Mutating a nanobody against a bdelloid TLDc domain-containing protein

The target was a TLDc domain-containing protein from Bdelloidea, possibly a single domain of it: MTIIKSAKKFIFGGCTSVSWSLDCGPKKDTQVFLFTLTNPHNIPPTKYPINPAKTLNAVYHFYAHGPNFGDNADIYVTTNSNKTDQFPRSFTKFPISYMDTTGQGDKTFTGERDFTTCDIEVFKLAN

The starting binder was a 115-residue nanobody: QVQLQESGGGLVQAGGSLRLSCAASGSIGKNDEVTWYRQAPGKQREWVATMPNLKYIYYASSVEGRFTLSRDNAKNTVYLQMNSLKPEDTAVYYCNLIERYAEYWGQGTQVTVSS

Structure prediction before any mutation:
Amino acid sequence: MTIIKSAKKFIFGGCTSVSWSLDCGPKKDTQVFLFTLTNPHNIPPTKYPINPAKTLNAVYHFYAHGPNFGDNADIYVTTNSNKTDQFPRSFTKFPISYMDTTGQGDKTFTGERDFTTCDIEVFKLAN
Amino acid sequence: QVQLQESGGGLVQAGGSLRLSCAASGSIGKNDEVTWYRQAPGKQREWVATMPNLKYIYYASSVEGRFTLSRDNAKNTVYLQMNSLKPEDTAVYYCNLIERYAEYWGQGTQVTVSS
């Protein structure tokens, strides 16, 4: 599970069973979802499930950084604690592979398409 | 080691166009990430556009629709076509390459947009 806190202190993320790797490209997950805990729209905590027609593109692996969701950046984060945060490349093009059940589009997570992260936590599920 | 060299900067009037080039001394792999950054005087360096692989291209919202990132594999060169330039686009533009374990930076090229 990946939990992201934006610089504006909104909390969101994604839950996937796929372990992050340097084997670049899309990865299948049929049970992945994105979520909001806090958001700029006063919407209660919400899950955004994977589109059943797009499960082959649930997560995407890159060399440069870790957790990225969707085929074309439903969530794209570039924070790395071993590198400077001076050059953030975080943004969202949601919805692409995931279902927008609230109608906020690419404003869903932070109210803006481009954002800066202040914390990213990745939790590995046992088994 | 890879060396990156930017070129194509200069002075242009607002509404004009420039094409920046980033020539690599070696091959750019299909999963190598190419990024353009820019830095205006007295400001932090900011992200402009990224090609994280051959499939996707992403733009900062401030430049999307005006700038186009492309790549010529035969020449090991990446291009940034900049259209509808504004005075706010005035900066030194830097090319960045990330391969599997290493990161490389160019020395930058100056773009100046006059009103």
């Amino acid at each position: 599970m990946t939990i992201i806190k934006s610089a504006k202190k909104f909390i969101f993320g994604g839950c996937t069973s796929v372990s992050w790797s340097l084997d670049c490209g899309p990865k299948k997950d049929t049970q992945v979802f994105l979520f909001t805990l806090t958001n700029p729209h006063n919407i209660p905590p919400t899950k955004y499930p994977i589109n059943p027609a797009k499960t082959l593109n649930a997560v995407y692996h890159f060399y440069a950084h870790g957790p990225n969701f969707g085929d074309n950046a439903d969530i794209y984060v570039t924070t790395n604690s071993n590198k400077t945060d001076q050059f953030p490349r975080s943004f969202t093009k949601f919805p692409i592979s995931y279902m927008d059940t609230t109608g906020q589009g690419d404003k869903t997570f932070t109210g803006e398409r481009d954002f800066t992260t202040c914390d990213i936590e990745v939790f590995k599920l046992a088994n | 080691q890879v060396q990156l060299q930017e070129s194509g900067g200069g002075l242009v009037q607002a509404g004009g166009s420039l094409r920046l080039s980033c020539a690599a001394s070696g091959s750019i792999g299909k999963n190598d990430e190419v990024t353009w950054y820019r830095q205006a005087p007295g400001k932090q360096r900011e992200w402009v556009a990224t090609m994280p692989n051959l499939k996707y291209i992403y733009y900062a919202s401030s430049v999307e629709g005006r700038f186009t990132l492309s790549r010529d594999n035969a020449k090991n060169t990446v291009y940034l076509q900049m259209n509808s330039l504004k005075p706010e686009d005035t900066a030194v533009y830097y090319c960045n390459l990330i391969e599997r374990y290493a990161e490389y930076w160019g020395q930058g090229t100056q773009v100046t947009v006059s009103s």

The site consisted mostly of target loops around a strand residue, Y76. It offered aromatic surfaces at Y60, F62, Y63, F87 and F91, interspersed with charged residues such as D71, R89 and D114. The binder's CDR2 initially placed P52 against target F62, Y56 against target Y60 and Y58 against target Y76 and F91, while its framework residues Y37, R45 and W105 gathered around target F87.

Numbering runs sequentially along each chain, without an antibody scheme. All structures and effects on binding were computed, not measured. Each trial was compared with the parent, the best design up to that point.

Trial 1 combined P52->V and Y59->F in CDR2, and predicted affinity decreased sharply. In the parent, the proline lay against target F62 and the backbone of Y59 hydrogen-bonded to target R113. The variant could not be placed reliably, so its contacts offered no explanation and neither mutation could be singled out.

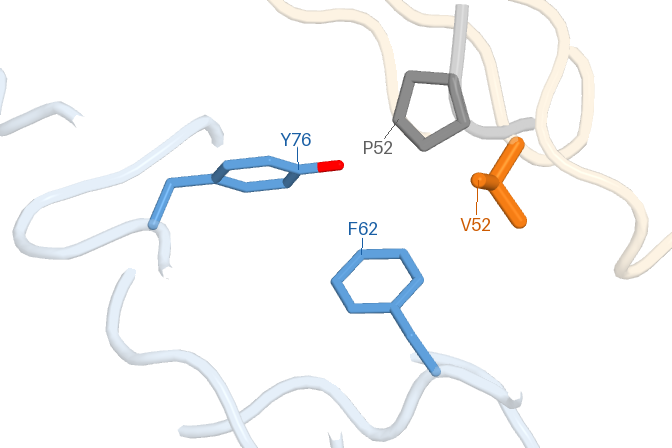
P52->V beside target F62 and Y76, with the old side chain in gray, the new one in orange and target residues in blue. Only one of the repeated predictions is pictured each time, with dashes for its possible hydrogen bonds; the text counts only contacts that most of the models share.

In trial 2, Y58->R in CDR2 and I98->M in CDR3 were disfavored by the calculation. Y58 had hydrogen-bonded to target N72 and also covered target A73, Y76 and F91, while I98 had touched target A64. No dependable pose emerged, but a flexible, charged arginine was plausibly a poor substitute for that broad ring.

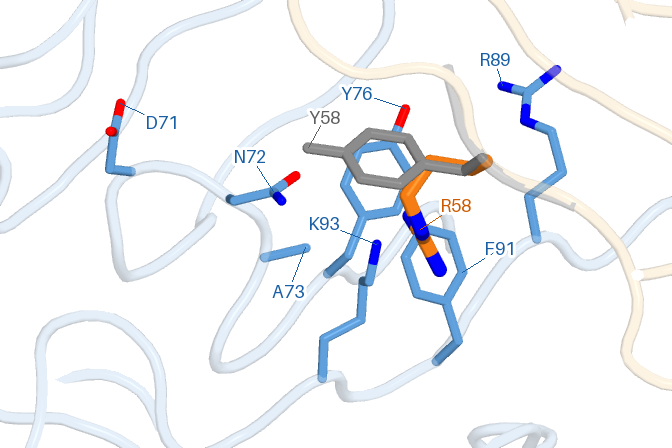
Y58->R laid onto the parent's pose, near target N72, A73, Y76 and F91.

Trial 3 made P52->R and Y56->G, and the variant was predicted to bind far worse. Its position on the target was uncertain. Glycine removed a side chain that had contacted target Y60, D71 and N72, and arginine may have been too bulky beside target F62.

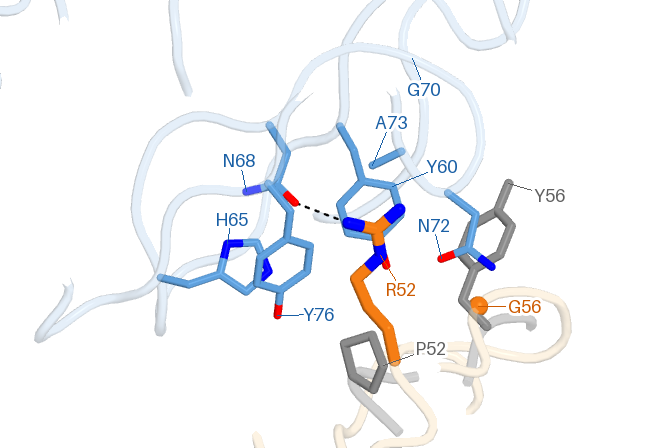
P52->R and Y56->G with target Y60, H65, N72 and Y76.

With T50->L in CDR2 and Y101->S in CDR3, trial 4 increased predicted affinity and supplied a new parent. Threonine had only grazed target Y76 and R89, whereas leucine packed against target Y76 and F91. Neither residue at 101 made a lasting contact, so better hydrophobic packing at 50 was the likelier cause, although it was not isolated. The pose also shifted: binder E33 gave up its salt bridge to target R89 and met target H65, while binder Q44 and W47 gained hydrogen bonds to the target's Q86 backbone and D114, respectively.

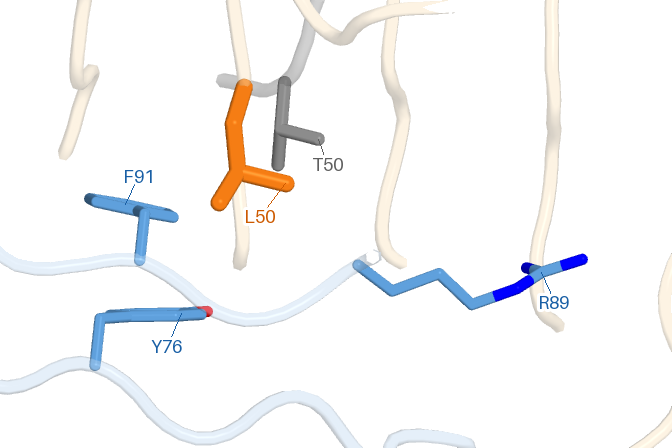
T50->L with target Y76, R89 and F91.

Trial 5 paired Y59->F with I98->Q and left predicted affinity essentially unchanged, so the parent stayed. The backbone at 59 switched partners from target K93 to R113, and glutamine rested on target A64 where isoleucine had brushed target N80. In the shifted pose, bonds to target R89 returned while those from binder Q44 and W47 disappeared, perhaps an even exchange.

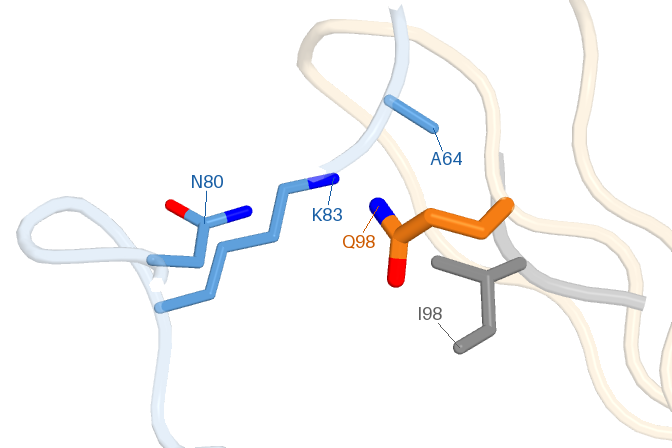
I98->Q with target A64, N80 and K83.

Trial 6, E33->F in CDR1 with P52->R, was strongly disfavored by the calculation. Both original residues had leaned on target H65, the glutamate also hydrogen-bonding to it. There was no trustworthy pose to inspect, though two larger side chains could have crowded that histidine.

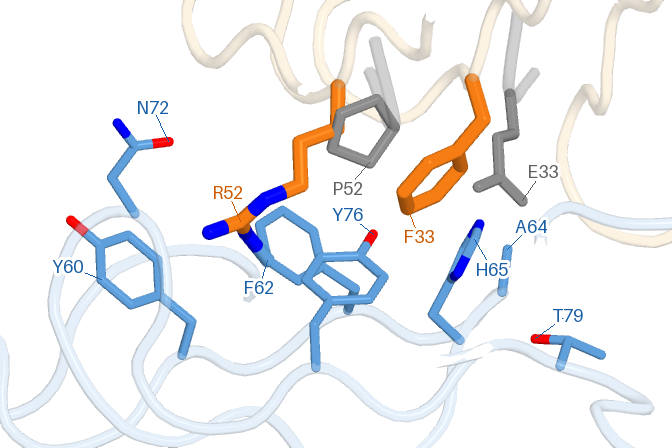
E33->F and P52->R with target F62, A64, H65 and Y76.

Trial 7 introduced N53->A and Y59->K in CDR2; the variant was predicted to bind better, and both mutations were carried forward. Position 53 stayed at the fringe of target F62, and lysine kept the backbone hydrogen bond to target K93. Binder W47 gained packing against that same target lysine, but these modest changes did not clearly explain the improvement.

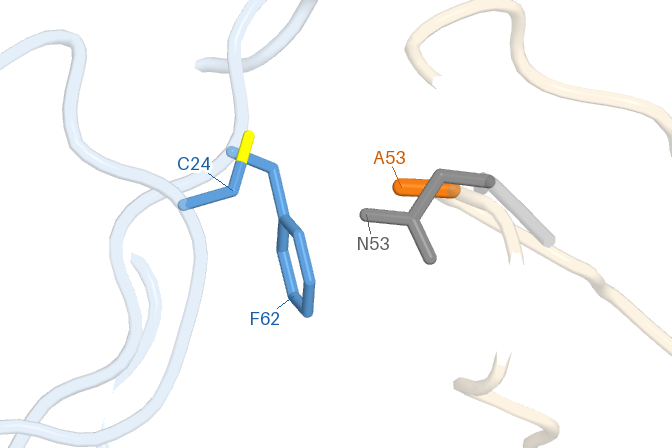
N53->A with target C24 and F62.

After P52->T and Y56->I in trial 8, predicted affinity decreased steeply. The parent's proline sat against target F62 and H65, and its Y56 ring now spanned target G25, P26, Y60 and F62. The variant found no convincing pose. Isoleucine may have been unable to cover that surface, and threonine brought a hydroxyl to a packing position.

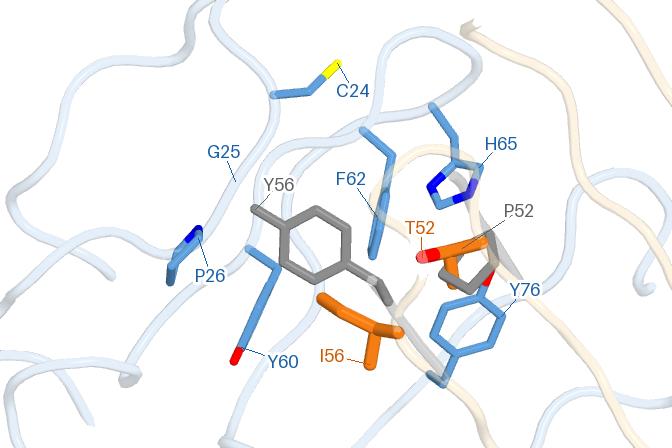
P52->T and Y56->I with target G25, P26, Y60, F62 and H65.

Trial 9 brought together K59->D and, in CDR3, E103->V, which the calculation disfavored. Aspartate formed a salt bridge with target K93, but valine lost the glutamate's bridges to target K83 and R89. The pose moved, and binder Q44 and W47 lost their hydrogen bonds. The new charge pair apparently did not make up for these losses.

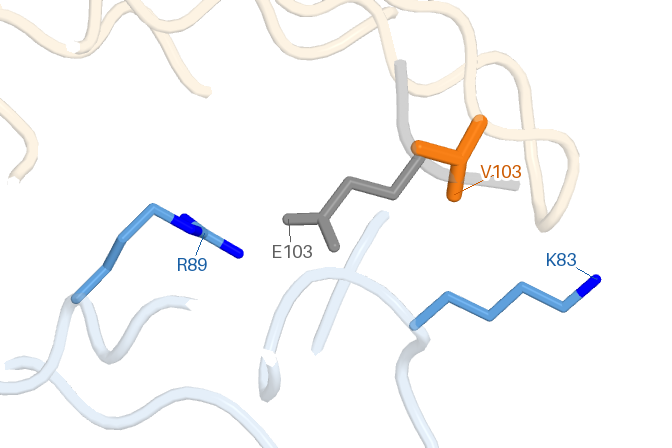
E103->V with target K83 and R89.

Trial 10 restored two starting residues through L50->T and K59->Y, and predicted affinity decreased. Threonine still touched target Y76 but no longer reached target F91, consistent with a need for leucine's length. The backbone bond at 59 survived, although binder W47 lost contact with target K93 and D114.

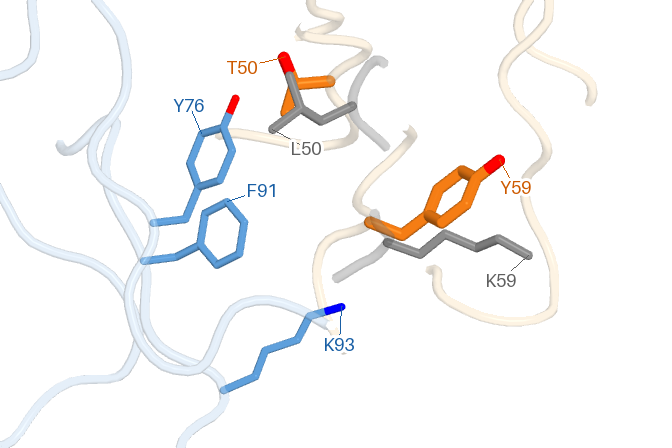
L50->T and K59->Y with target Y76, F91 and K93.

The variant in trial 11, carrying E33->S and Y56->F, was predicted to bind much worse. Serine retained the hydrogen bond to target H65 but lost those to target Y76 and T78, and several framework contacts also went. Phenylalanine kept all of the tyrosine's packing partners. That pointed toward the shortened side chain at 33, without excluding a role for the tyrosine hydroxyl.

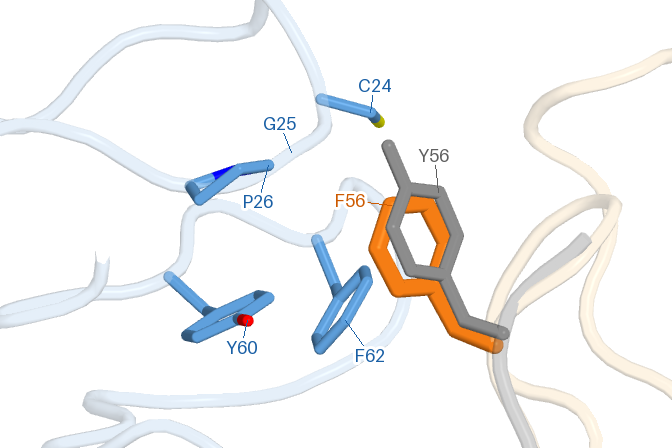
Y56->F with target G25, P26, Y60 and F62.

In trial 12, the reversions K59->Y and S101->Y decreased predicted affinity. The backbone bond to target K93 persisted, and position 101 lost only a glancing contact with target N80. The effect may have been indirect, since binder W47, Y56 and Y58 lost packing against target K93, G25 and F62, respectively.

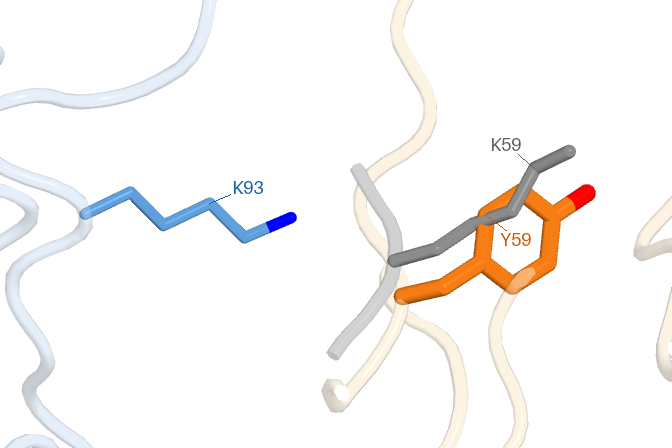
K59->Y with target K93.

Trial 13 combined P52->V with I98->Q, was favored by the calculation and became the parent. Valine preserved the packing against target F62 and H65. Glutamine kept isoleucine's contact with target T79 and added a hydrogen bond to target N80, a plausible gain for an amide facing a polar loop. Binder R100 also settled against target A64, while binder W47 and Y58 shed some packing. Each mutation had appeared earlier without benefit, so the surrounding sequence seemed to matter.

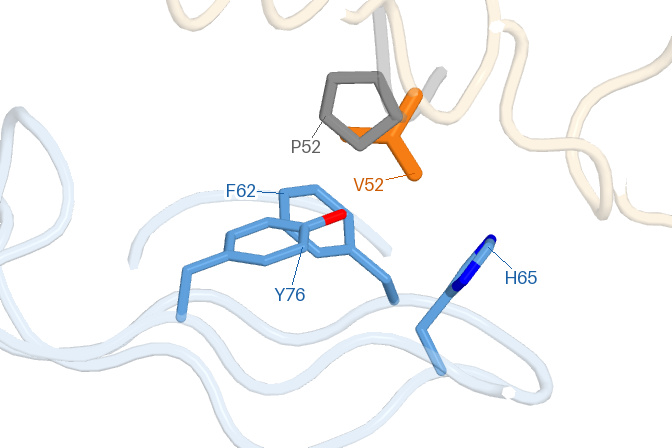
P52->V with target F62, H65 and Y76.

Trial 14 made D32->K in CDR1 and V52->T, with a large decrease in predicted affinity. D32 had no persistent target contact, and the variant's pose was unreliable. Threonine is close to valine in shape, so its polarity may have been unwelcome beside target F62, but the charge reversal at 32 could also have been responsible.

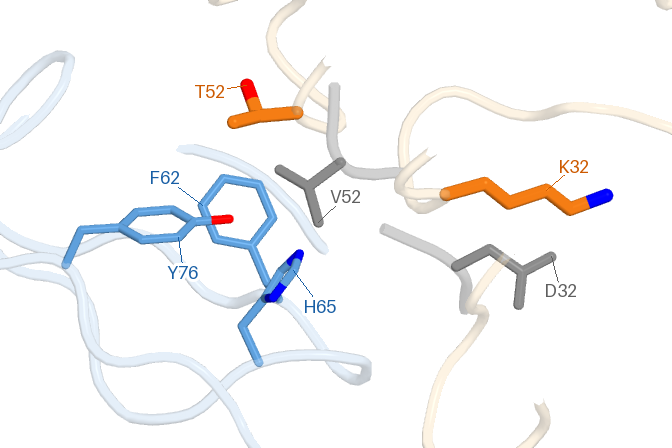
D32->K and V52->T with target F62, H65 and Y76.

Trial 15 applied L50->T and K59->Y to the current parent, and the calculation strongly disfavored the pair. This time no reliable pose remained. Losing leucine's packing against target Y76 and F91 was again a reasonable suspect, although its effect could not be separated from the change beside target K93.

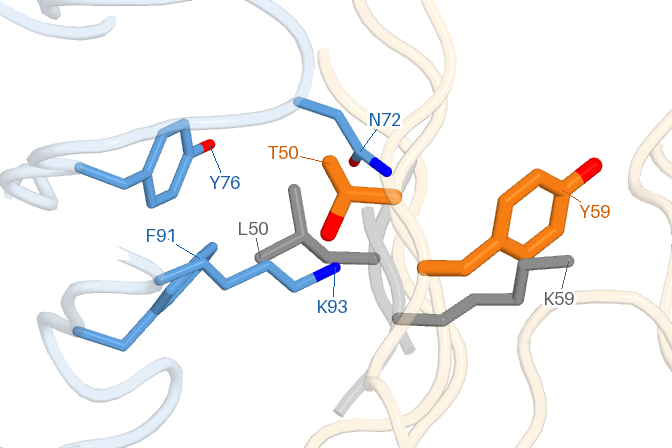
L50->T and K59->Y with target N72, Y76, F91 and K93.

With R100->Y and E103->L in CDR3, the trial 16 variant was predicted to bind worse. Tyrosine only skimmed target A64, T79 and N80, where arginine had packed against that alanine. Leucine could not form the salt bridges to target K83 and R89, again suggesting that this basic patch preferred an acidic partner.

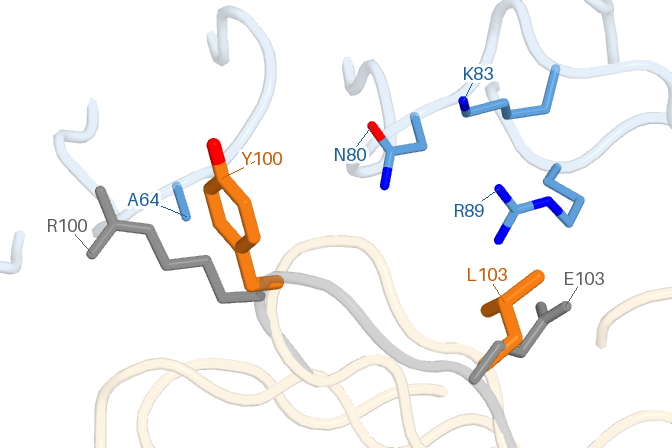
R100->Y and E103->L with target A64, N80, K83 and R89.

Trial 17 replaced two CDR2 rings through Y56->Q and Y58->G, and predicted affinity decreased greatly. In a shifted pose, glutamine left the patch around target P26 and Y60 for target N72, Y76 and the D71 backbone. Glycine kept only a faint contact with target F91. A new salt bridge from binder K55 to target D71 apparently could not replace so much aromatic packing.

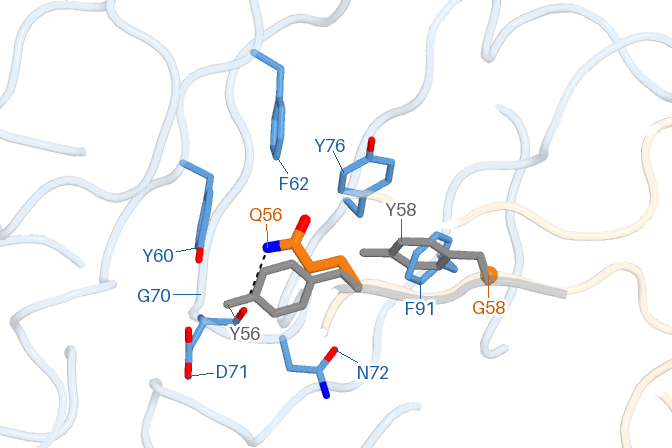
Y56->Q and Y58->G, with the parent laid onto the new pose, near target Y60, F62, D71, N72, Y76 and F91.

Trial 18, L50->V with E103->Q, was predicted to bind far worse. The shorter valine scarcely reached target Y76 and lost target F91. Glutamine hydrogen-bonded to target R89 but lacked the charge to form salt bridges there or with target K83. Both mutations were conservative, yet each removed a property that probably mattered.

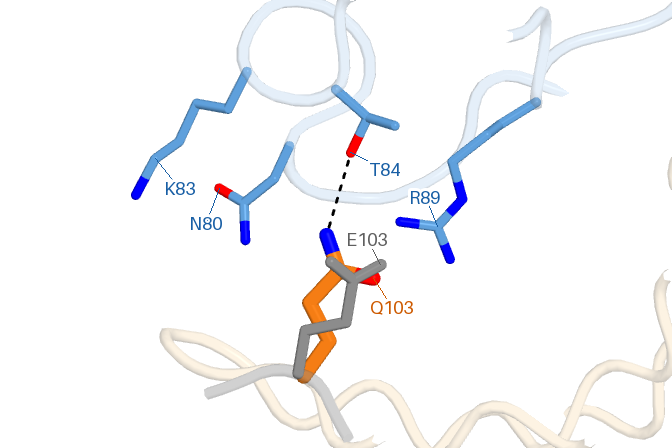
E103->Q with target N80, K83, T84 and R89.

The best design came from trial 13 and was predicted to bind far better than the start. It carried T50->L, P52->V, N53->A, Y59->K, I98->Q and Y101->S.

Its sequence was: QVQLQESGGGLVQAGGSLRLSCAASGSIGKNDEVTWYRQAPGKQREWVALMVALKYIYKASSVEGRFTLSRDNAKNTVYLQMNSLKPEDTAVYYCNLQERSAEYWGQGTQVTVSS

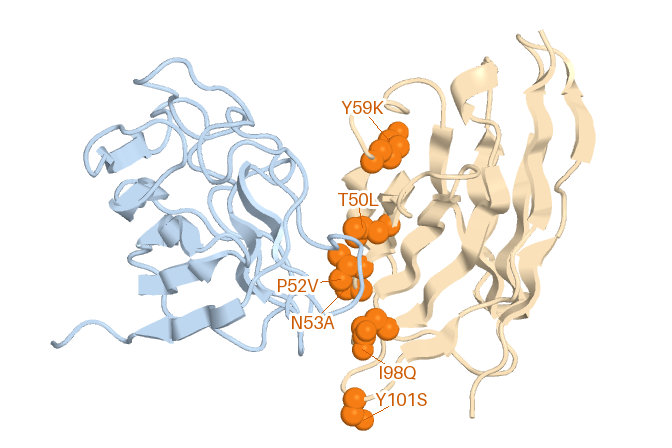
The final complex, with the target in pale blue, the binder in pale orange and side chains that differ from the start as orange spheres.

The predictions favored a binder that covered the target's aromatic surface with CDR2. That meant leucine at 50 reaching target Y76 and F91, a compact nonpolar valine or proline at 52 against target F62 and H65, and tyrosines at 56 and 58 spread over the patches around target Y60 and Y76. The framework contributed too, with Y37, Q44, R45 and W105 around target F87, and W47 contacting target F91 and D114.

Around this packing, the favored designs matched polar groups: binder E33 to target H65 and Y76, binder Q98 to target N80, binder E103 to target K83 and R89, and binder E64 to target K93. Binder A53, K59 and S101 belonged to the favored combination, though the contacts gave no clear role for their side chains.

The calculation disfavored variants that shortened binder position 50, put arginine or threonine at 52, replaced Y56, Y58 or E33, or removed the negative charge at 103. Because every mutation came with a partner, these preferences remained inferences, best supported where several different pairs agreed.